# Fitting a minibinder to a ginger EARLY FLOWERING 4 domain

The target is an EARLY FLOWERING 4 domain-containing protein from ginger, Zingiber officinale.

Target sequence: MEGGSGSAGQLDGKVMQTFQKSFVQVQSILDHNRVLINEINQNHESKVPDNLSRNVGLIRELNDNIRRVVDLYADLSVSFSKSMEADSGHKRSRQQG

Starting design: DDDDDDDDDDELLRKLERMIERMRELDRKLGRSISAGDGEEAMEIIRELLKLAAEVRRIARRL

Here is the predicted structure of the unmutated complex.
């Protein structure tokens, strides 16, 4: 019976939960942005004014989606750093950087 | 509305697409790094993802 539940290098359960939420959201957001880029390309190639006007909204949505990705990665970075600090915080002094 | 730079927009859109694909690949790599407990690699990948995200936003503003 192979459990595989070793504790070596195990991150905090809270960090893993945050990661799983972020991973699902980031994957969904990036997949949606692929769809947006494809649509923006089609509208751009059509040269039809109505389609070009739609691109303004699509590009804004793409930009907003990336901002959400930035926020998710920033949250993950903070959570990860806190987990590493709590685990080895006795030696972990900040490295100016 | 200035589509006299049609080639420039095509290039920006291709770059945008490539950067999104790279972000998806790096995000998958990040998941593996976290699962492996490699905190140093994970932080490096996060830094790279944030850099790409900033570039994507800059390109999108030029469109």
């Amino acid at each position: 019976m192979e459990g595989g539940s070793g504790s070596a290098g195990q991150l905090d359960g809270k960090v893993m939960q945050t990661f799983q939420k972020s991973f699902v959201q980031v994957q969904s957001i990036l997949d949606h942005n692929r769809v947006l880029i494809n649509e923006i390309n089609q509208n751009h190639e059509s040269k039809v004014p109505d389609n070009l006007s739609r691109n303004v909204g699509l590009i804004r949505e793409l930009n907003d989606n990336i901002r959400r990705v930035v926020d998710l990665y920033a949250d993950l970075s903070v959570s990860f750093s806190k987990s590493m600090e709590a685990d080895s915080g006795h030696k972990r002094s900040r490295q100016q950087g | 509305d200035d589509d006299d730079d049609d080639d420039d927009d095509d290039e920006l859109l291709r770059k945008l697409e490539r950067m999104i694909e790279r972000m998806r690949e790096l995000d998958r790599k990040l998941g593996r790094s976290i699962s492996a407990g490699d905190g140093e690699e994970a932080m490096e990948i996060i830094r790279e993802l944030l850099k790409l995200a900033a570039e994507v936003r800059r390109i999108a503003r030029r469109l």

The 63-residue binder lays two helices against a helical surface of the target. Its first helix runs along the target's Phe19 to His44, while its second mainly covers the target's Asn63 to Phe80. All structures and binding outcomes here are computed, with nothing measured in the lab.

## Round 1: D10R+A54K+R57L

The binder's Asp10 grazes the target's His44, and Ala54 has no steady partner. Its Arg57 hydrogen-bonds to the target's Asn63 and rests on Ile66 and the like-charged Arg67. Is there a binding penalty for these edits?

Prediction: Yes, a penalty.

The model cannot place this variant confidently, so contacts offer no explanation. The starting design stays.

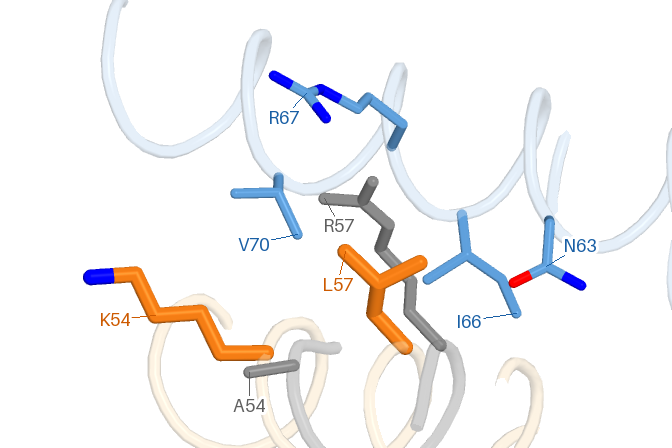
R57L and A54K near the target's Asn63, Ile66, Arg67 and Val70, with old side chains gray, new ones orange and target residues blue. These views use one predicted model apiece and draw its polar contacts as dashes; the text goes by what most predictions agree on, which may be fewer bonds.

## Round 2: L49A+A54K+V56M

The binder's Leu49 lies against the target's Tyr73, Val56 meets the target's Ile66, and position 54 still lacks a partner. Which binds more tightly, this variant or the starting design?

Prediction: The variant.

Ala49 and Met56 keep those partners, while Lys54 reaches the target's Val70. Lysine's hydrocarbon stem may extend the nonpolar interface, though no edit can take sole credit. All three carry forward.

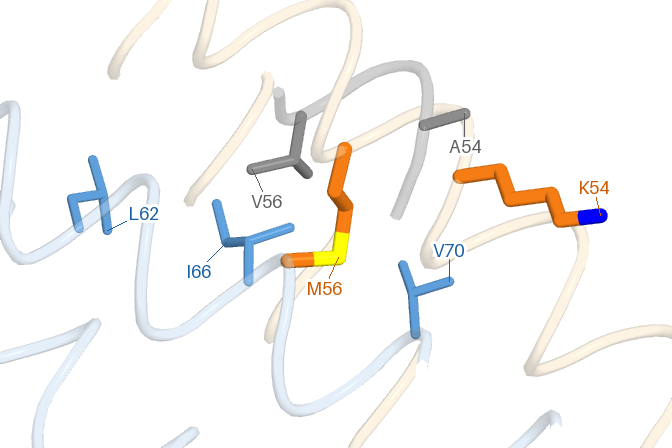
V56M and A54K beside the target's Leu62, Ile66 and Val70.

## Round 3: L30I+M56G+L63Y

The binder's Leu30, Met56 and Leu63 touch the target's Phe19, Ile66 and Ile59, respectively. How would the edited binder fare against the best design so far?

Prediction: Likely far worse.

No reliable pose emerges, and the edits are dropped. Glycine removes a packing side chain and tends to destabilize helices, making it one plausible culprit.

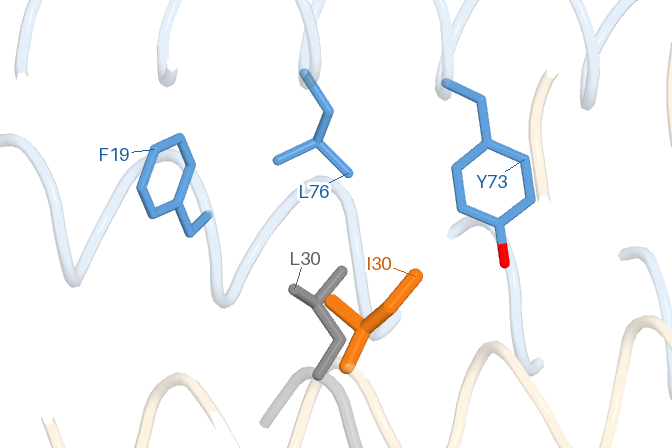
L30I with the target's Phe19, Tyr73 and Leu76.

## Round 4: E21D+R24E+M43L

The binder's Glu21 forms a salt bridge with the target's Arg34. Its Arg24 rests on the target's Leu30 and pairs with Asp31, but also sits near that positive Arg34. Its Met43 meets the target's Phe80. What should we expect for binding?

Prediction: Likely an improvement.

Asp21 and Glu24 both pair with the target's Arg34, and Leu43 covers the target's Phe80 and Met84. Turning repulsion into attraction at Arg34 may outweigh Glu24's proximity to the target's negative Asp31. All three edits are kept.

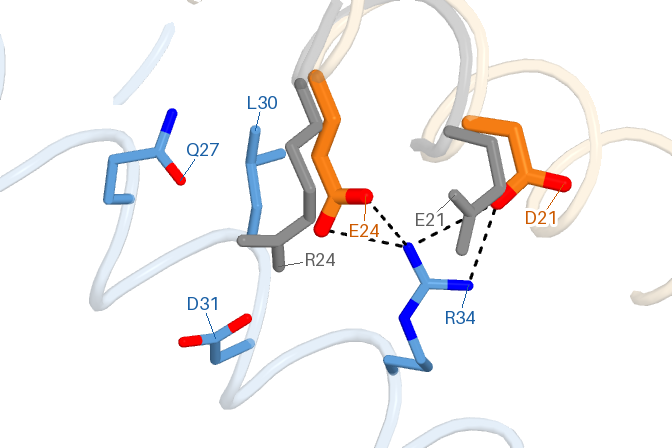
R24E and E21D by the target's Gln27, Leu30, Asp31 and Arg34.

## Round 5: L13Q+M23S+I46S

The binder's Leu13 contacts the target's Ile37 and Ile40. Met23 meets the target's Leu30, Val69 and Tyr73, and Ile46 the target's Leu76, Ser77 and Phe80. Is binding tighter, looser or the same?

Prediction: Much looser.

The complex has no dependable pose. Making three separate nonpolar patches polar probably sacrifices too much packing, and the edits are discarded.

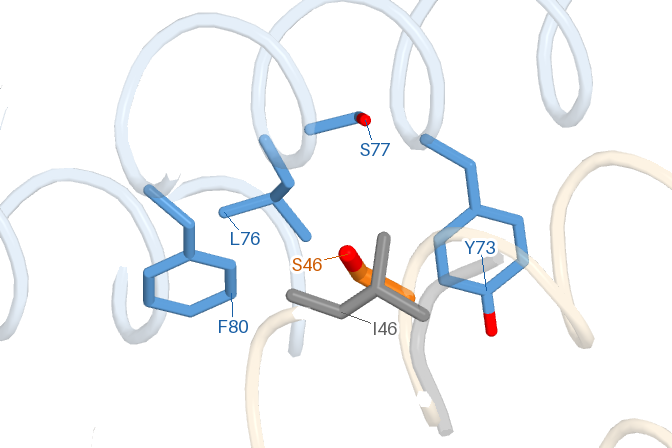
I46S among the target's Tyr73, Leu76, Ser77 and Phe80.

## Round 6: L30Q+E40D+L50D

The binder's Leu30 touches the target's Phe19, Glu40 brushes the target's Met84, and Leu50 covers the target's Val70, Tyr73 and Ala74. Do these edits strengthen the hold?

Prediction: No, it gets far weaker.

Gln30 shifts to the target's Phe23, Asp40 stays peripheral, and Asp50 only skims leucine's former partners. A short, charged side chain probably suits that greasy patch poorly. Nothing is kept.

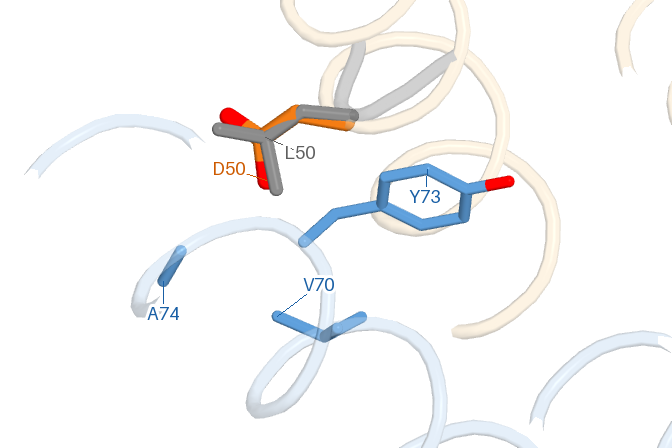
L50D facing the target's Val70, Tyr73 and Ala74.

## Round 7: L16F+I20K+L30M

The binder's Leu16 lightly touches the target's Ile37, Leu62 and Ile66. Ile20 lies on the target's Leu30, Asn33 and Arg34, and the binder's Leu30 on the target's Phe19. Do these edits cost any binding?

Prediction: Yes, a great deal.

Phe16 packs more fully and Met30 adds the target's Tyr73. However, Lys20 brings positive charge near the target's Arg34, and the binder's Asp21 loses its salt bridge there. Repulsion may be responsible, and the set is dropped.

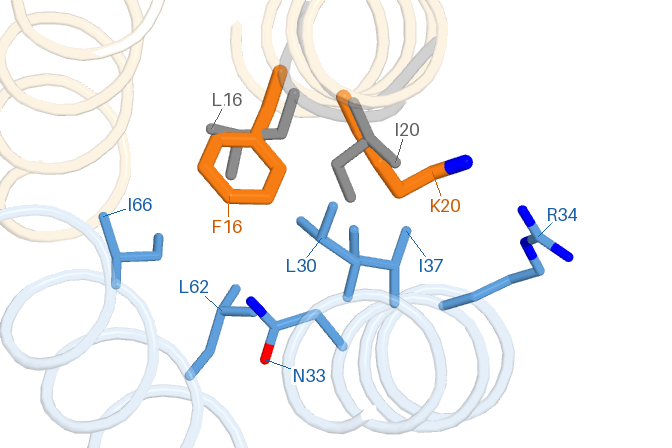
I20K and L16F with the target's Asn33, Arg34, Ile37, Leu62 and Ile66.

## Round 8: D21E+D27Y+I46L

The binder's Asp21 pairs with the target's Arg34, and Ile46 sits on the target's Leu76, Ser77 and Phe80. Its Asp27 touches the target's Phe23 and Val26 and hydrogen-bonds to Gln27 and Tyr73. Which binds more tightly, the variant or the best design so far?

Prediction: The best design so far, by a wide margin.

Leu46 retains its neighbors, but Glu21 loses steady contact and Tyr27 touches the target's Phe23 and Gln27 without hydrogen bonding. The missing polar links are likely suspects. The edits go no further.

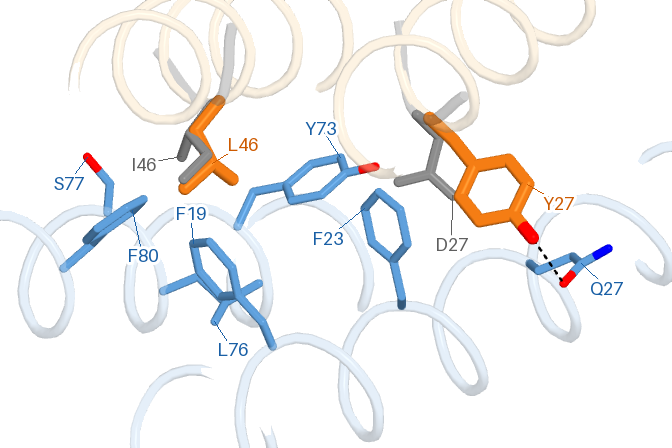
D27Y and I46L near the target's Phe23, Gln27, Tyr73, Leu76 and Phe80.

## Round 9: L50A

The binder's Leu50 spans the target's Val70, Tyr73 and Ala74. How would a binder with alanine here fare?

Prediction: Likely worse than the best design so far.

Ala50 reaches only Tyr73, and the binder's Leu43 loses the target's Met84. This lone edit suggests that the patch needs nonpolar bulk, consistent with round 6. Leucine stays.

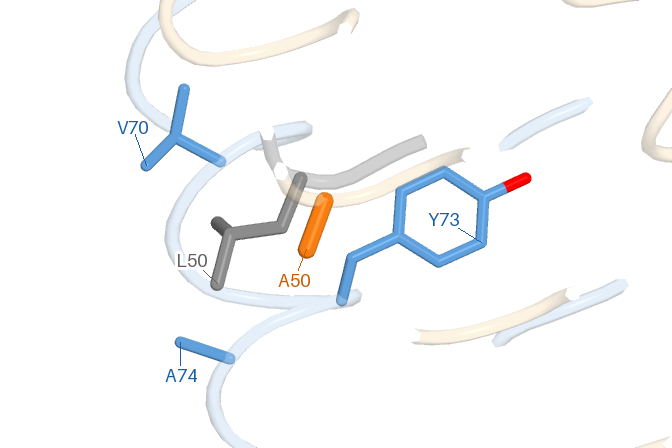
L50A opposite the target's Val70, Tyr73 and Ala74.

## Round 10: M23T+A42I+A60V

The binder's Met23 contacts the target's Leu30, Val69 and Tyr73. Ala42 touches the target's Phe80, and Ala60's backbone hydrogen-bonds to the target's Asn63. What is the expected effect on binding?

Prediction: Likely severely impaired.

Thr23 loses the target's Val69, and Ile42 still meets Phe80. Val60 gains packing on the target's Leu62, Asn63 and Ile66, but the backbone bonds from binder positions 60 and 61 disappear. All three newcomers branch close to the backbone, which may suit these helices poorly. None is retained.

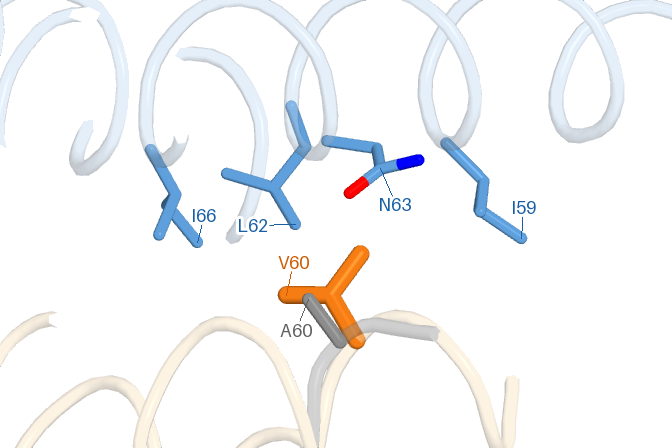
A60V beside the target's Ile59, Leu62, Asn63 and Ile66.

## Round 11: D27I+L30M+A53W

The binder's Asp27 hydrogen-bonds to the target's Gln27 and Tyr73, its Leu30 meets the target's Phe19, and its Ala53 sits against the target's Val69 and Val70. What is the verdict: tighter, looser or the same?

Prediction: Far looser.

Ile27 cannot make those hydrogen bonds, and Met30 adds the target's Tyr73. Trp53 spreads across the target's Leu30, Ile66, Val69 and Tyr73, while the binder's Met23 loses Tyr73. Crowding and lost polar bonds could both contribute, and the set is rejected.

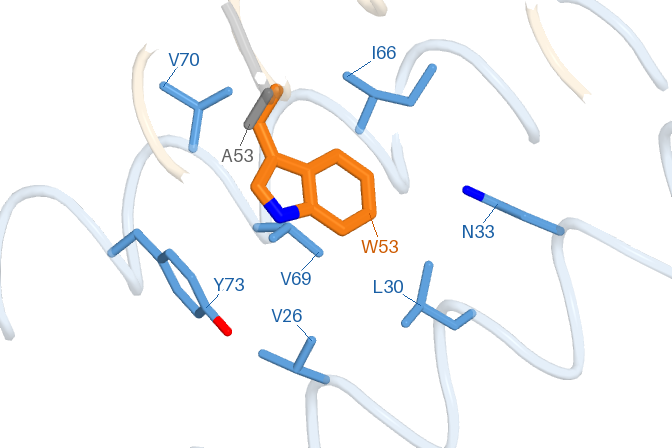
A53W amid the target's Leu30, Ile66, Val69, Val70 and Tyr73.

## Round 12: M23D

The binder's Met23 rests on the target's Leu30, Val69 and Tyr73. Does aspartate here strengthen the hold?

Prediction: Yes, it strengthens binding.

Asp23 gives up Val69 but keeps the other partners and hydrogen-bonds to Tyr73. The binder's Leu30 also gains the target's Phe23, and Ala53 gains the target's Tyr73. A carboxylate well placed for the tyrosine hydroxyl probably explains the benefit, since threonine made no such bond. M23D carries forward.

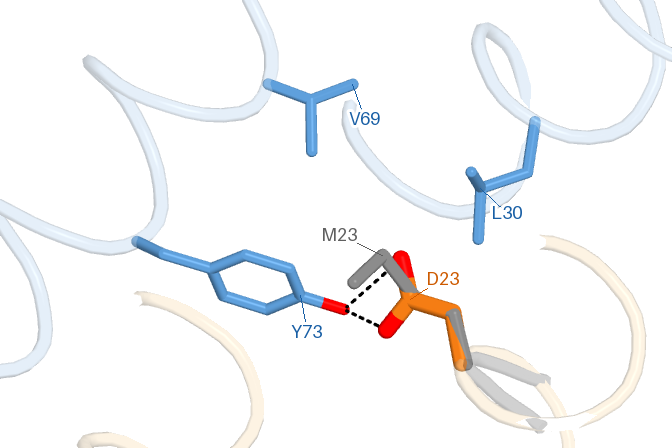
M23D with the target's Leu30, Val69 and Tyr73.

## Round 13: D9K

The binder's Asp9 now has no steady target contact. Is there a penalty for reversing its charge?

Prediction: None, and no bonus either.

Lys9 also finds no partner, which probably explains the indifference. Aspartate stays.

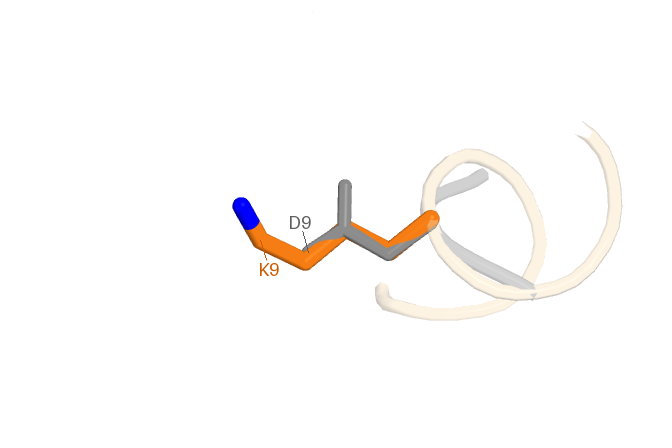
D9K, with no target residue near enough to draw.

## Round 14: L12R+R57L+R61Q

The binder's Leu12 has no regular partner, Arg57 lies against the target's Ile66 and Arg67, and Arg61's backbone hydrogen-bonds to the target's Asn63. Does the variant or the best design so far bind more tightly?

Prediction: Neither; they look equivalent.

Arg12 stays unengaged, and Gln61 preserves the backbone bond. Leu57 keeps the target's Ile66 while shedding both packing and repulsion at Arg67, effects that may cancel. The edits are not adopted.

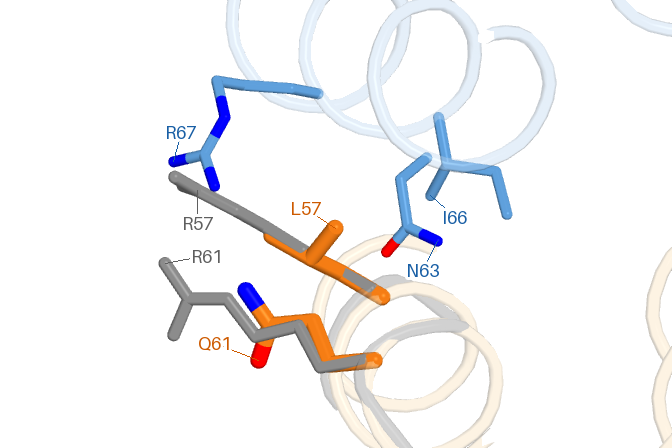
R57L and R61Q near the target's Asn63, Ile66 and Arg67.

## Round 15: I20K+L30A+L63N

The binder's Ile20 touches the target's Asn33 and Arg34, its Leu30 the target's Phe19 and Phe23, and its Leu63 the target's Ile59. How would binding fare with these replacements?

Prediction: Likely much worse.

The model finds no convincing placement. Lysine near the target's Arg34 is again a suspect, as is the loss of two leucines. The edits are set aside.

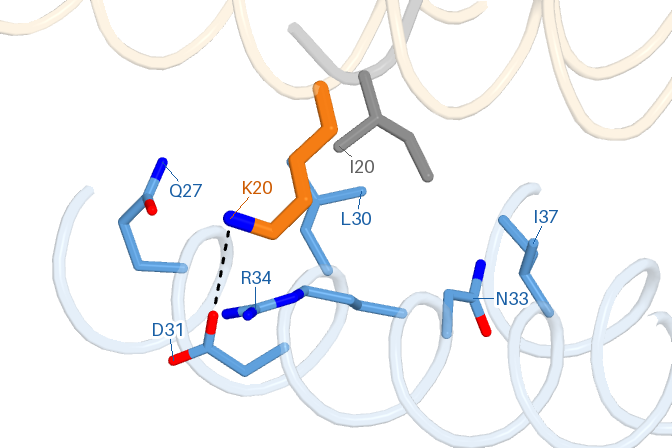
I20K by the target's Leu30, Asp31, Asn33, Arg34 and Ile37.

## Round 16: D27M+L43F+R61Q

The binder's Asp27 touches the target's Phe23 and hydrogen-bonds to Tyr73. Leu43 meets the target's Ser77 and Phe80, and Arg61's backbone bonds to the target's Asn63. What binding outcome should we expect?

Prediction: Likely greatly impaired.

Met27 lies on the target's Phe23 and Val26 without the hydrogen bond, Phe43 keeps only Phe80, and Gln61 retains its backbone bond. The binder's Arg47 also loses a hydrogen bond to the target's Ser81. R61Q appeared tolerable in round 14, which points toward the other two edits. None is kept.

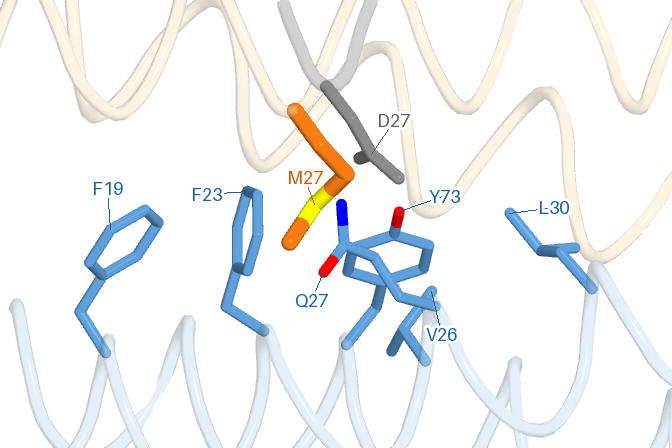
D27M among the target's Phe19, Phe23, Val26, Gln27 and Tyr73.

## What this target wants

The best design overall comes from round 12. It carries E21D+M23D+R24E+M43L+L49A+A54K+V56M and is predicted to bind far better than the start, with a confidently modelled interface.

Final design: DDDDDDDDDDELLRKLERMIDRDEELDRKLGRSISAGDGEEALEIIREALKLAKEMRRIARRL

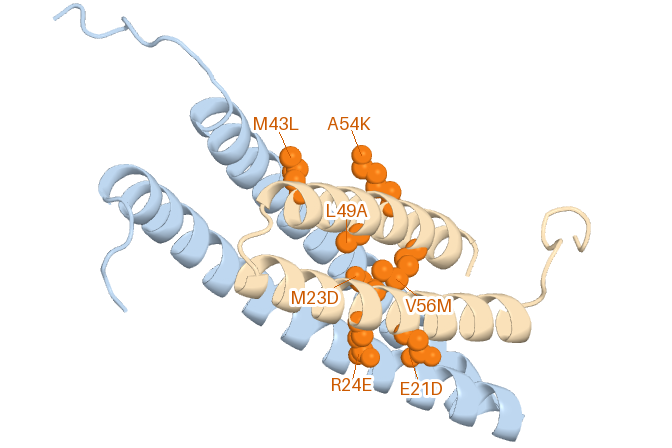
The final complex, with the target pale blue, the binder pale orange and side chains changed from the start as orange spheres.

The predictions favor acidic side chains in two places: binder positions 21 and 24, facing the target's Arg34, and positions 23 and 27, hydrogen-bonding to the target's Tyr73.

Around these, they favor nonpolar packing. The binder's Leu13 and Ile20 cover the target's stretch from Asn33 to Asn41, and its Leu30 and Ile34 meet the target's Phe19. Its Leu43 and Ile46 sit on the target's Phe80, Leu50 on Val70, Tyr73 and Ala74, Met56 on Ile66, and Leu63 on Ile59. Alanine fits the close quarters at binder positions 53 and 60, while positions 9 and 12 look tolerant.

The predictions argue against positive charge near the target's Arg34, replacing the binder's Asp27, shrinking or charging its Leu50, and adding bulk where its alanines sit close. Only M23D, L50A and D9K were tested alone, so the other preferences are inferred from grouped edits and modelled contacts.